# Nanobody variants against a maize pentatricopeptide repeat protein

The target, a pentatricopeptide repeat-containing protein from Zea mays: MLENGCTPNLVTYNIMIALQVKARNYCKIVKLYKGMQVAGFHPDKITYIIVMEVLGHCGHQDEAEAVFIEMRCDWDPDELVYGLLVDLWGKAVDVYKALG

The starting nanobody, numbered sequentially rather than by an antibody scheme: QVQLQESGGGLVQAGGSLRLSCAASGNTFGIRNMGWYRQAPGKERELVAGIFRSGVPVYADSVKGRFTISRDNAKNTVYLQMNSLKPEDTAVYYCAVLVAPDGNYENAEPYWGQGTQVTVSS

This is the structural model for those sequences.
């Protein structure tokens, strides 16, 4: 159990998030992300990408966009992140392609 | 229901500029993603630019640095400023919006404009 003397550090949060990705526990991933920020840790680039992807998968596009905006405070977007944004923006429009 | 009206298309010489507009009317509550697609003769419709409700834009690689998308949420209108136009940009440009009143994009409903012709002569 986590106590004041055993508070998770950034590495611990990243490991816990990775475990939940493998287990496909999307709600837990979002909770861990929010918990690490409340604890005063900045997510790394990979963590931001994972959370954006998870939120997009769950249909929470507004929240995924908010994560991108937070990420821009720390990192400039690269081609990988831009590709994710394009996919996120167009996910619901893919219904059009399926009908076509 | 949402109705979309595109305007601003036309004929322009290579290197020129055009500004497209798309105004949404009707039941505009819950409009989220707005954007532009294009379709050249014999080709599939492709994304040109999109913009989130927050104003965050996305662009196809072929138009980055040349096109700028923006939106006015009070007017439910999306704009596409197209600069440094090339003959390859010749297509019918379609406005698209996604409506998701509850913010859940899994059940979002897409609406499409009638399209506006953009022709870039060499």
């Amino acid at each position: 159990m986590l106590e004041n003397g055993c508070t998770p550090n950034l590495v611990t949060y990243n490991i816990m998030i990775a475990l939940q990705v493998k287990a496909r526990n999307y709600c837990k991933i979002v909770k861990l992300y929010k918990g690490m920020q409340v604890a005063g840790f900045h997510p790394d680039k990979i963590t931001y990408i994972i959370v954006m992807e998870v939120l997009g998968h769950c249909g929470h596009q507004d929240e995924a966009e908010a994560v991108f905006i937070e990420m821009r405070c720390d990192w400039d977007p690269d081609e990988l992140v831009y590709g994710l944004l394009v996919d996120l923006w167009g996910k619901a429009v893919d219904v059009y392609k399926a009908l076509g | 229901q949402v109705q979309l009206q595109e305007s601003g298309g036309g004929l322009v010489q290579a290197g020129g500029s055009l500004r497209l507009s798309c105004a949404a009317s009707g039941n505009t509550f819950g409009i989220r993603n707005m954007g532009w697609y294009r379709q050249a003769p014999g080709k599939e419709r492709e994304l040109v630019a999109g913009i989130f409700r927050s104003g965050v834009p996305v662009y196809a690689d072929s138009v980055k640095g040349r096109f700028t998308i923006s939106r006015d949420n009070a007017k439910n209108t999306v704009y596409l400023q197209m600069n440094s136009l090339k003959p390859e940009d010749t297509a019918v440009y379609y406005c698209a919006v996604l409506v998701a009143p509850d913010g859940n994009y899994e059940n979002a409903e897409p609406y499409w404009g009638q399209g506006t012709q953009v022709t870039v002569s060499s």

All structures and binding outcomes here are computer predictions, not measurements.

## F52→L + G103→L + Y105→V

It would seem that F52→L + G103→L + Y105→V leaves predicted affinity far lower. In the parent, CDR2's F52 rests against target Q61, E65, L85, L88 and W89, while CDR3's Y105 hydrogen-bonds to target D62 and the backbone of G59. The variant has no reliable placement. Losing both rings is a plausible cause, though leucine also adds bulk where G103 skims the target.

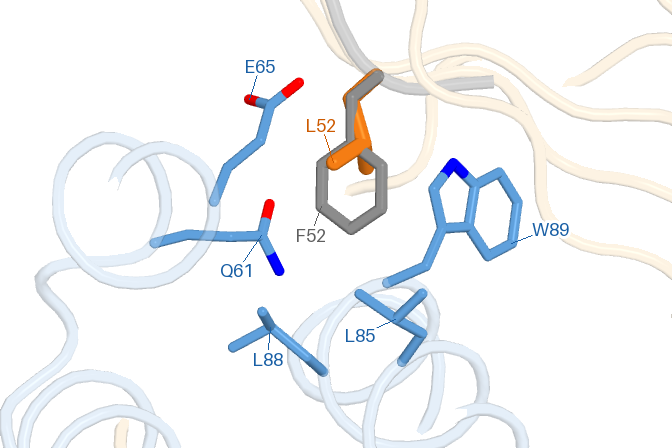
F52→L (old side chain gray, new orange), overlaid on the parent's pose, with target Q61, E65, L85, L88 and W89 in blue. Dashes in these pictures mark polar contacts in a single prediction; the discussion ignores those that don't recur across predictions.

## V58→I + L98→V + P101→E

In silico, V58→I + L98→V + P101→E should raise affinity. In CDR2, I58 meets the same target residues as valine, L85, V86 and W89, and its extra carbon may fill this hydrophobic patch better. In CDR3, V98 keeps target A92 but loses V93, and position 101 makes no lasting contact before or after. The contacts do not clearly explain the gain. This variant becomes the parent.

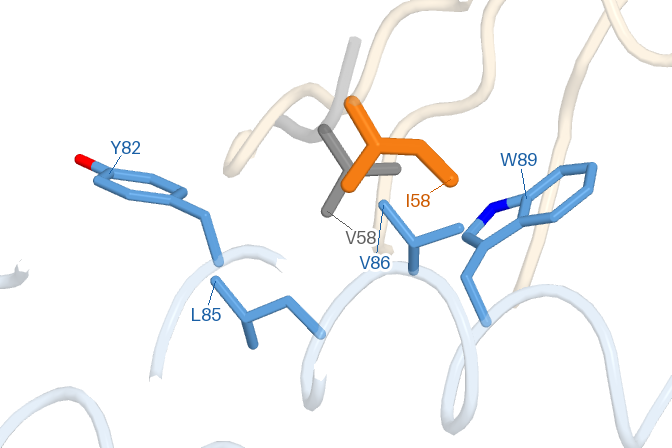
V58→I beside target Y82, L85, V86 and W89.

## F52→H + R53→K + A108→P

The binder is altered by F52→H + R53→K + A108→P, and its predicted grip loosens sharply, leaving no dependable pose. Histidine is smaller and more polar than F52, probably a poor match for target L85, L88 and W89. Binder R53 and A108 only graze the target, but proline could reshape CDR3.

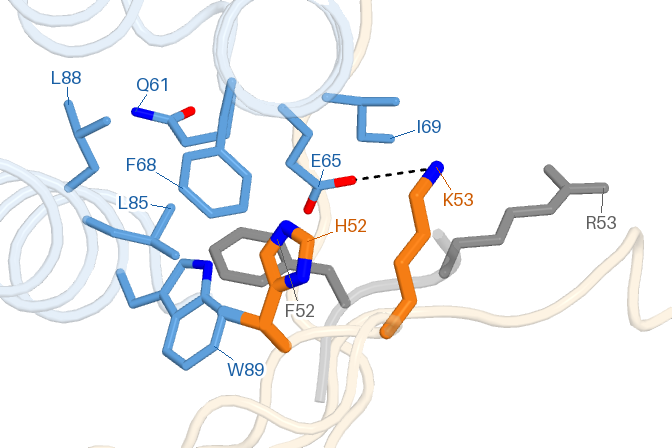
F52→H + R53→K with target Q61, E65, L85, L88 and W89.

## S54→R + P57→A + V98→L

In this binder, S54→R + P57→A + V98→L boosts predicted binding. Where CDR2's serine merely brushed the target, R54 lies along target E65, A66 and I69, and its backbone hydrogen-bonds to E65. A long, positive side chain plausibly suits this acidic helix. Binder position 57 stays clear of the target, and the restored L98 still meets target A92.

The backbones of binder R53 and G55 also gain bonds to target E65. At target W89, binder N33 and I51 lose hydrogen bonds, while Y37 trades packing for one. All three mutations carry forward.

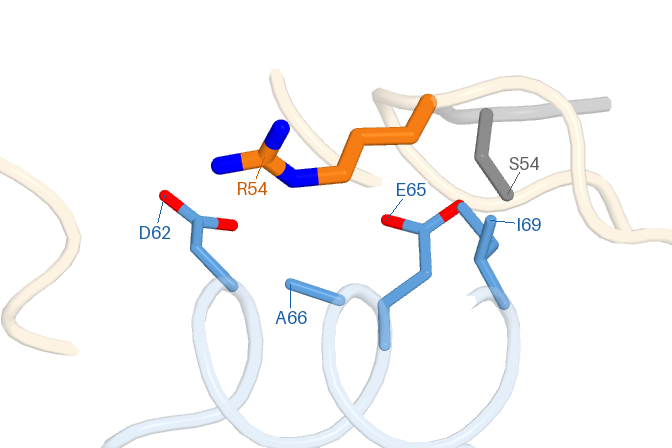
S54→R beside target D62, E65, A66 and I69.

## N33→L + A57→P + E106→R

The predicted outcome of N33→L + A57→P + E106→R is a more stable complex. In CDR1, L33 gives up asparagine's hydrogen bond to target Q61 but offers W89 a nonpolar neighbor. In CDR3, E106 had no sustained contact, whereas R106 hydrogen-bonds to the backbone of target H57 and leans on C58. The restored binder P57 remains out of contact.

Binder Y105 settles against target G59, while binder R32 and F52 lose packing with target D62 and Q61, respectively. The new reach of R106 may help, but no mutation is isolated. This variant becomes the parent.

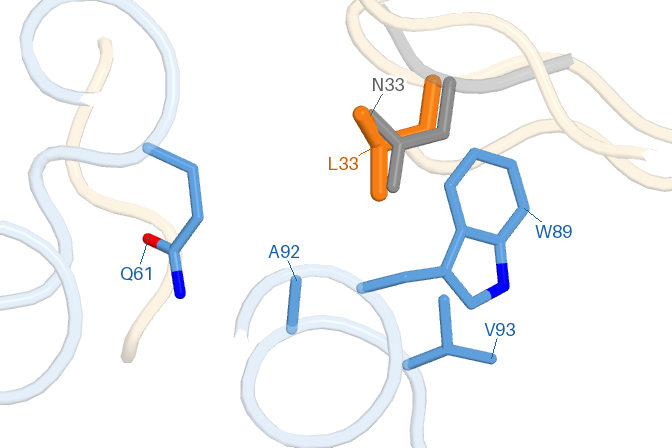
N33→L near target Q61, W89, A92 and V93.

## I51→V + L98→G + P110→R

Predicted affinity following I51→V + L98→G + P110→R turns out much lower, with no trustworthy pose, and the parent stays. Glycine removes the side chain covering target A92. Arginine replaces a rigid CDR3 proline beside target K97, where like charges may repel. Binder I51 only skirts target W89.

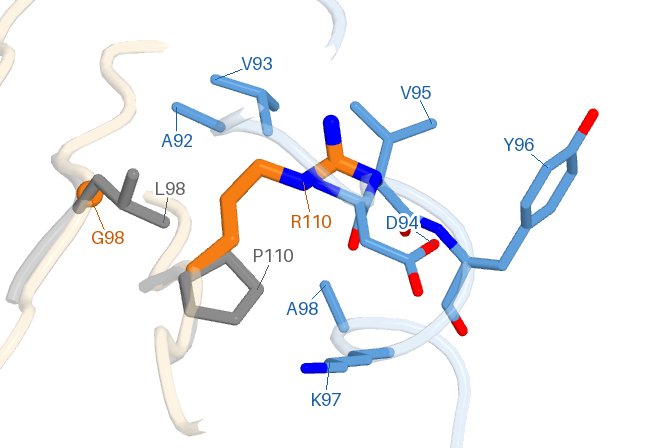
P110→R + L98→G overlaid on the parent's pose, near target A92, V93 and K97.

## L98→Y + Y105→H + A108→V

It would seem that L98→Y + Y105→H + A108→V greatly lowers modelled affinity, and the binder's position becomes uncertain. The parent's Y105 spans target G59, Q61, D62 and A92, and the shorter histidine may miss its hydrogen bond to D62. Tyrosine at binder 98 could crowd target A92, while binder A108 has no regular partner.

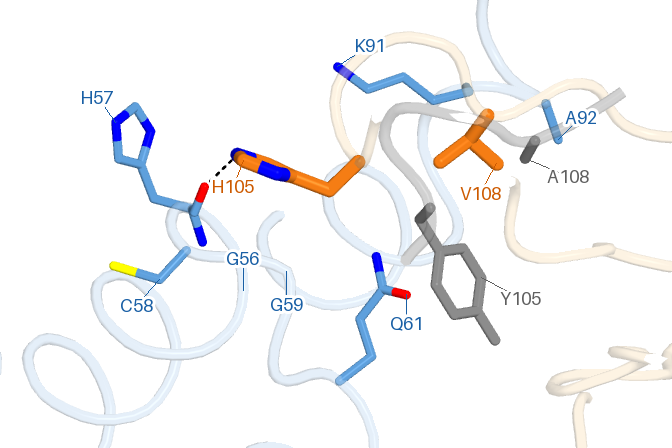
Y105→H + A108→V near target G59, Q61 and A92.

## I58→F + Y105→L + P110→T

In silico, I58→F + Y105→L + P110→T should lower affinity substantially. No convincing complex emerges. Phenylalanine may be too large where binder I58 meets target L85, V86 and W89. Leucine lacks the hydroxyl of Y105, and threonine relaxes the backbone beside target K97.

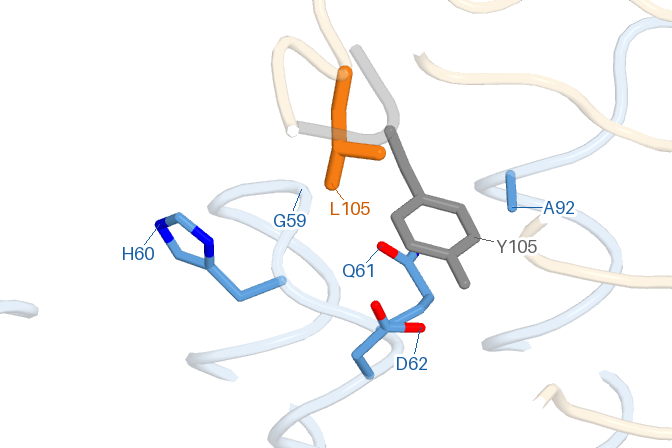
Y105→L overlaid on the parent's pose, with target G59, Q61, D62 and A92.

## R54→S + I58→V + R106→E

The binder is altered by R54→S + I58→V + R106→E, and its predicted grip becomes far weaker, without a settled pose. These reversions remove the arginines reaching the backbones of target D62 and H57, and trim the side chain against W89. The three residues evidently matter as a set, though their shares are unknown. The retained binder L33 and E101 do not suffice.

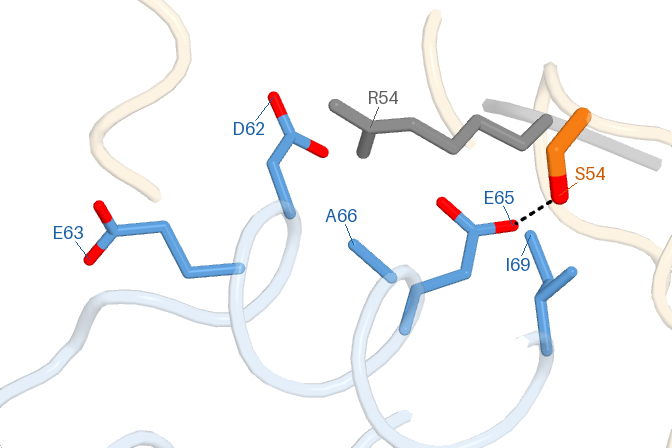
R54→S beside target D62, E65, A66 and I69.

## L33→I + G103→K + A108→P

In this binder, L33→I + G103→K + A108→P severely reduces predicted binding and leaves the pose unresolved. Isoleucine branches closer to the backbone and may fit target W89 differently. Binder G103 grazes target G59 and H60, and A108 stands clear, so contacts explain little here. Lysine and proline may disturb the shape of CDR3.

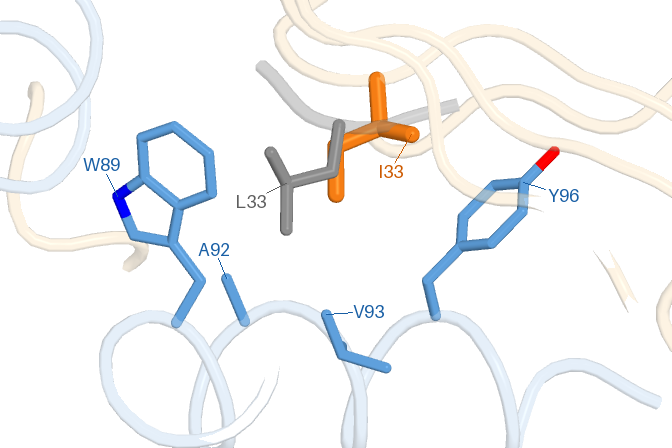
L33→I near target W89, A92, V93 and Y96.

## G50→V + R54→N + A108→W

The predicted outcome of G50→V + R54→N + A108→W is a strongly destabilized complex of uncertain geometry. Asparagine lacks the charge and reach of R54 along target E65, A66 and I69. Valine may crowd target W89, which binder G50 just touches, and tryptophan adds bulk at a position without steady contact.

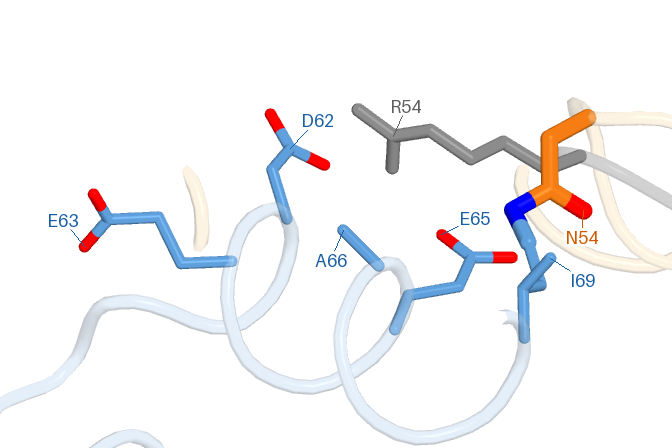
R54→N with target D62, E65, A66 and I69.

## F52→Y + R54→Y + R106→L

Predicted affinity following F52→Y + R54→Y + R106→L turns out far lower, with no credible placement. Both arginines go, including the side chain bonding to the backbone of target H57. Tyrosine at binder 52 may also push a hydroxyl toward target L85 and L88, though that change cannot be judged separately.

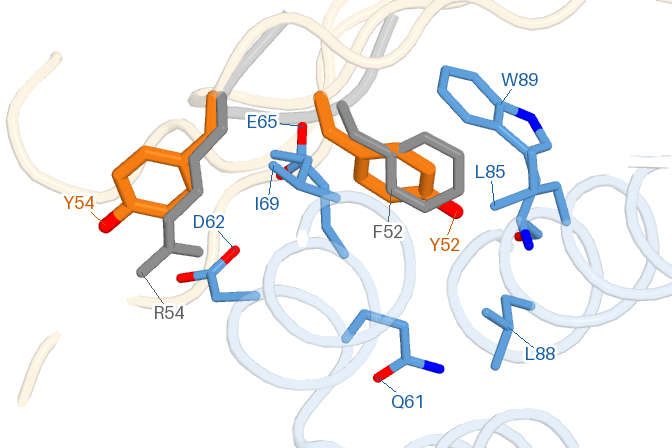
R54→Y + F52→Y overlaid on the parent's pose, with target E65, I69, L85, L88 and W89.

## G55→I + Y105→E + A108→L

It would seem that G55→I + Y105→E + A108→L cuts computed affinity steeply, and no pose is well supported. Glutamate replaces the ring of Y105 with a negative charge near target D62. Isoleucine may strain the CDR2 turn where G55's backbone bonds to target E65. Binder A108 has no stable contact to lose.

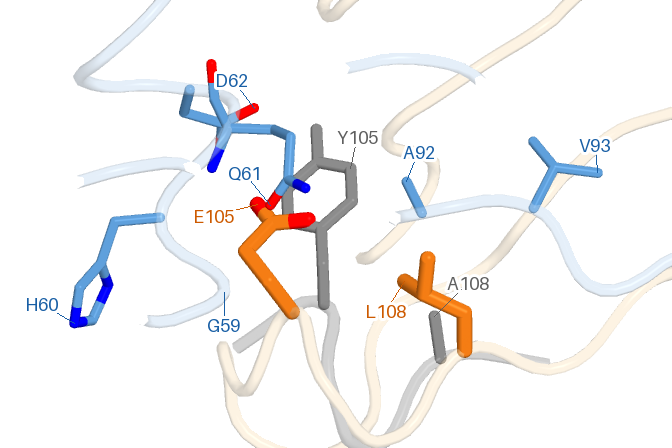
Y105→E + A108→L overlaid on the parent's pose, near target G59, Q61, D62 and A92.

## G50→L + R54→H + L98→H

In silico, G50→L + R54→H + L98→H should lower affinity drastically, and the binding mode is unclear. Histidine, short and mostly neutral, is probably a poor substitute for R54 beside target D62 and E65. At binder 98 it brings polarity to target A92, while L50 may obstruct target W89.

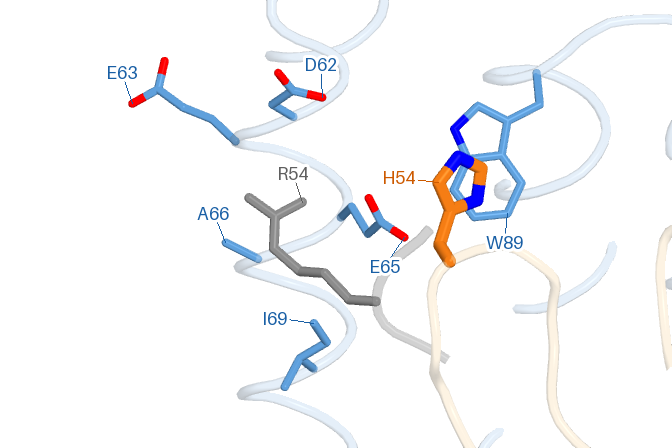
R54→H near target D62, E65, A66 and I69.

## R32→L + R53→E + G55→E

The binder is altered by R32→L + R53→E + G55→E, and its modelled grip slackens greatly, with no reliable fit. Leucine cannot make the salt bridge from CDR1's R32 to target D62. The glutamates put negative charge where CDR2 meets target D62 and E65, making repulsion a likely contributor.

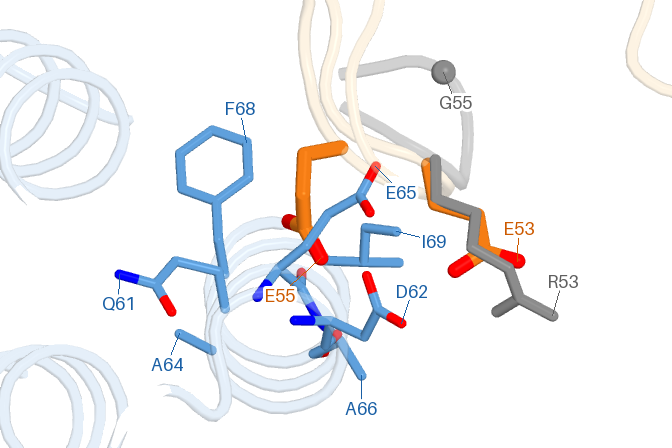
R53→E + G55→E overlaid on the parent's pose, with target D62, E65 and I69.

## L33→V + V56→Y + Y105→D

In this binder, L33→V + V56→Y + Y105→D heavily reduces predicted binding, leaving the arrangement in doubt. Aspartate removes the ring at binder 105 and may repel target D62. Tyrosine could overfill the space V56 occupies among target E65, F68, I69 and L85, while V33 may fall short of target W89.

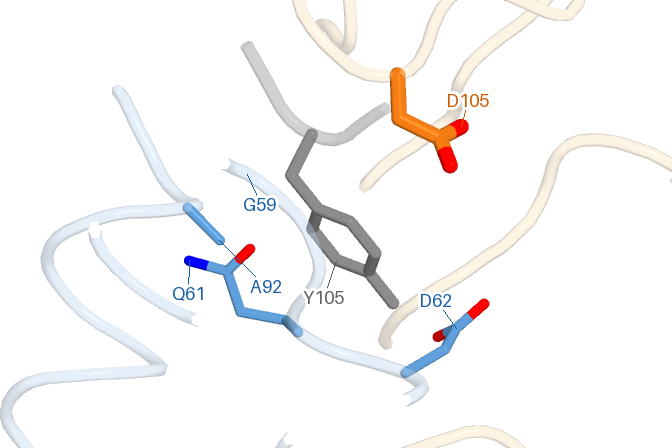
Y105→D overlaid on the parent's pose, with target G59, Q61, D62 and A92.

## G35→Y + F52→V + G103→L

The predicted outcome of G35→Y + F52→V + G103→L is a much less stable complex that cannot be placed with assurance. Valine probably leaves a gap where F52 meets target L85, L88 and W89. Large side chains also replace glycines that brush the target, CDR1's G35 at W89 and CDR3's G103 at G59 and H60.

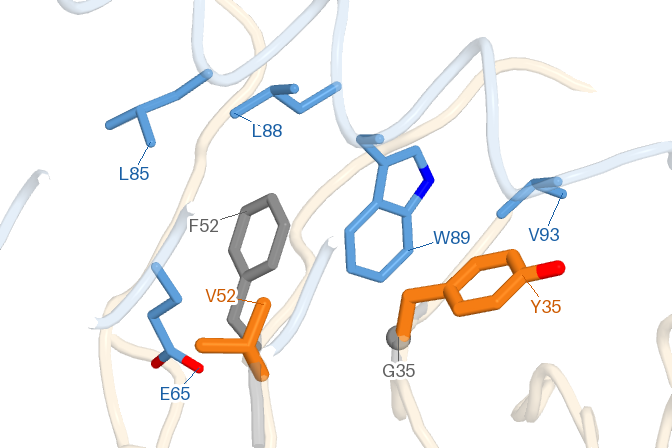
F52→V + G35→Y overlaid on the parent's pose, with target E65, L85, L88, W89 and V93.

## G35→L + G50→N + L98→Y

Predicted affinity following G35→L + G50→N + L98→Y turns out very much lower, without a dependable pose. Both binder glycines border target W89, and side chains there may take space its ring needs. Tyrosine at binder 98 could add crowding at target A92.

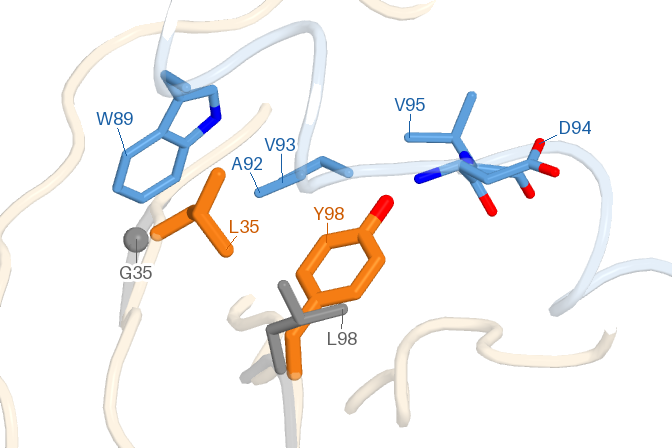
L98→Y + G35→L overlaid on the parent's pose, near target W89, A92 and V93.

## The resulting design

The best design is the parent established by N33→L + A57→P + E106→R: QVQLQESGGGLVQAGGSLRLSCAASGNTFGIRLMGWYRQAPGKERELVAGIFRRGVPIYADSVKGRFTISRDNAKNTVYLQMNSLKPEDTAVYYCAVLVAEDGNYRNAEPYWGQGTQVTVSS

It differs from the start by N33→L + S54→R + V58→I + P101→E + E106→R. Its predicted binding is far better, although the modelled interface is only moderately certain.

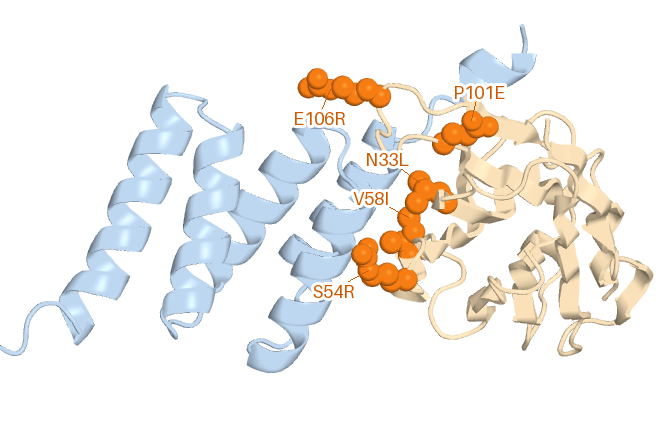
The whole final complex, with the target pale blue, the binder pale orange and side chains that differ from the start as orange spheres.

## What the predictions favor

Because mutations come in groups, these preferences are inferences. On the target's hydrophobic patch of L85, V86, L88, W89 and A92, the predictions favor binder F52 with medium aliphatic side chains: L33, I58 and leucine or valine at 98. Framework Y37 and L47 also meet target W89, and binder G35 and G50 appear to leave it room.

Along the target's acidic D62 and E65, they favor binder R32, R53 and R54, with the CDR2 backbone from R53 to V56 hydrogen-bonding to target E65. In CDR3, Y105 offers a ring and hydroxyl near target G59 and D62, R106 reaches the backbone of target H57, and P110 rests against target K97.

The predictions argue against negative charge facing target D62 and E65, replacing binder F52, R54 or Y105, enlarging binder glycines 35, 50, 55 and 103, and putting aromatic rings at binder 56, 58 or 98.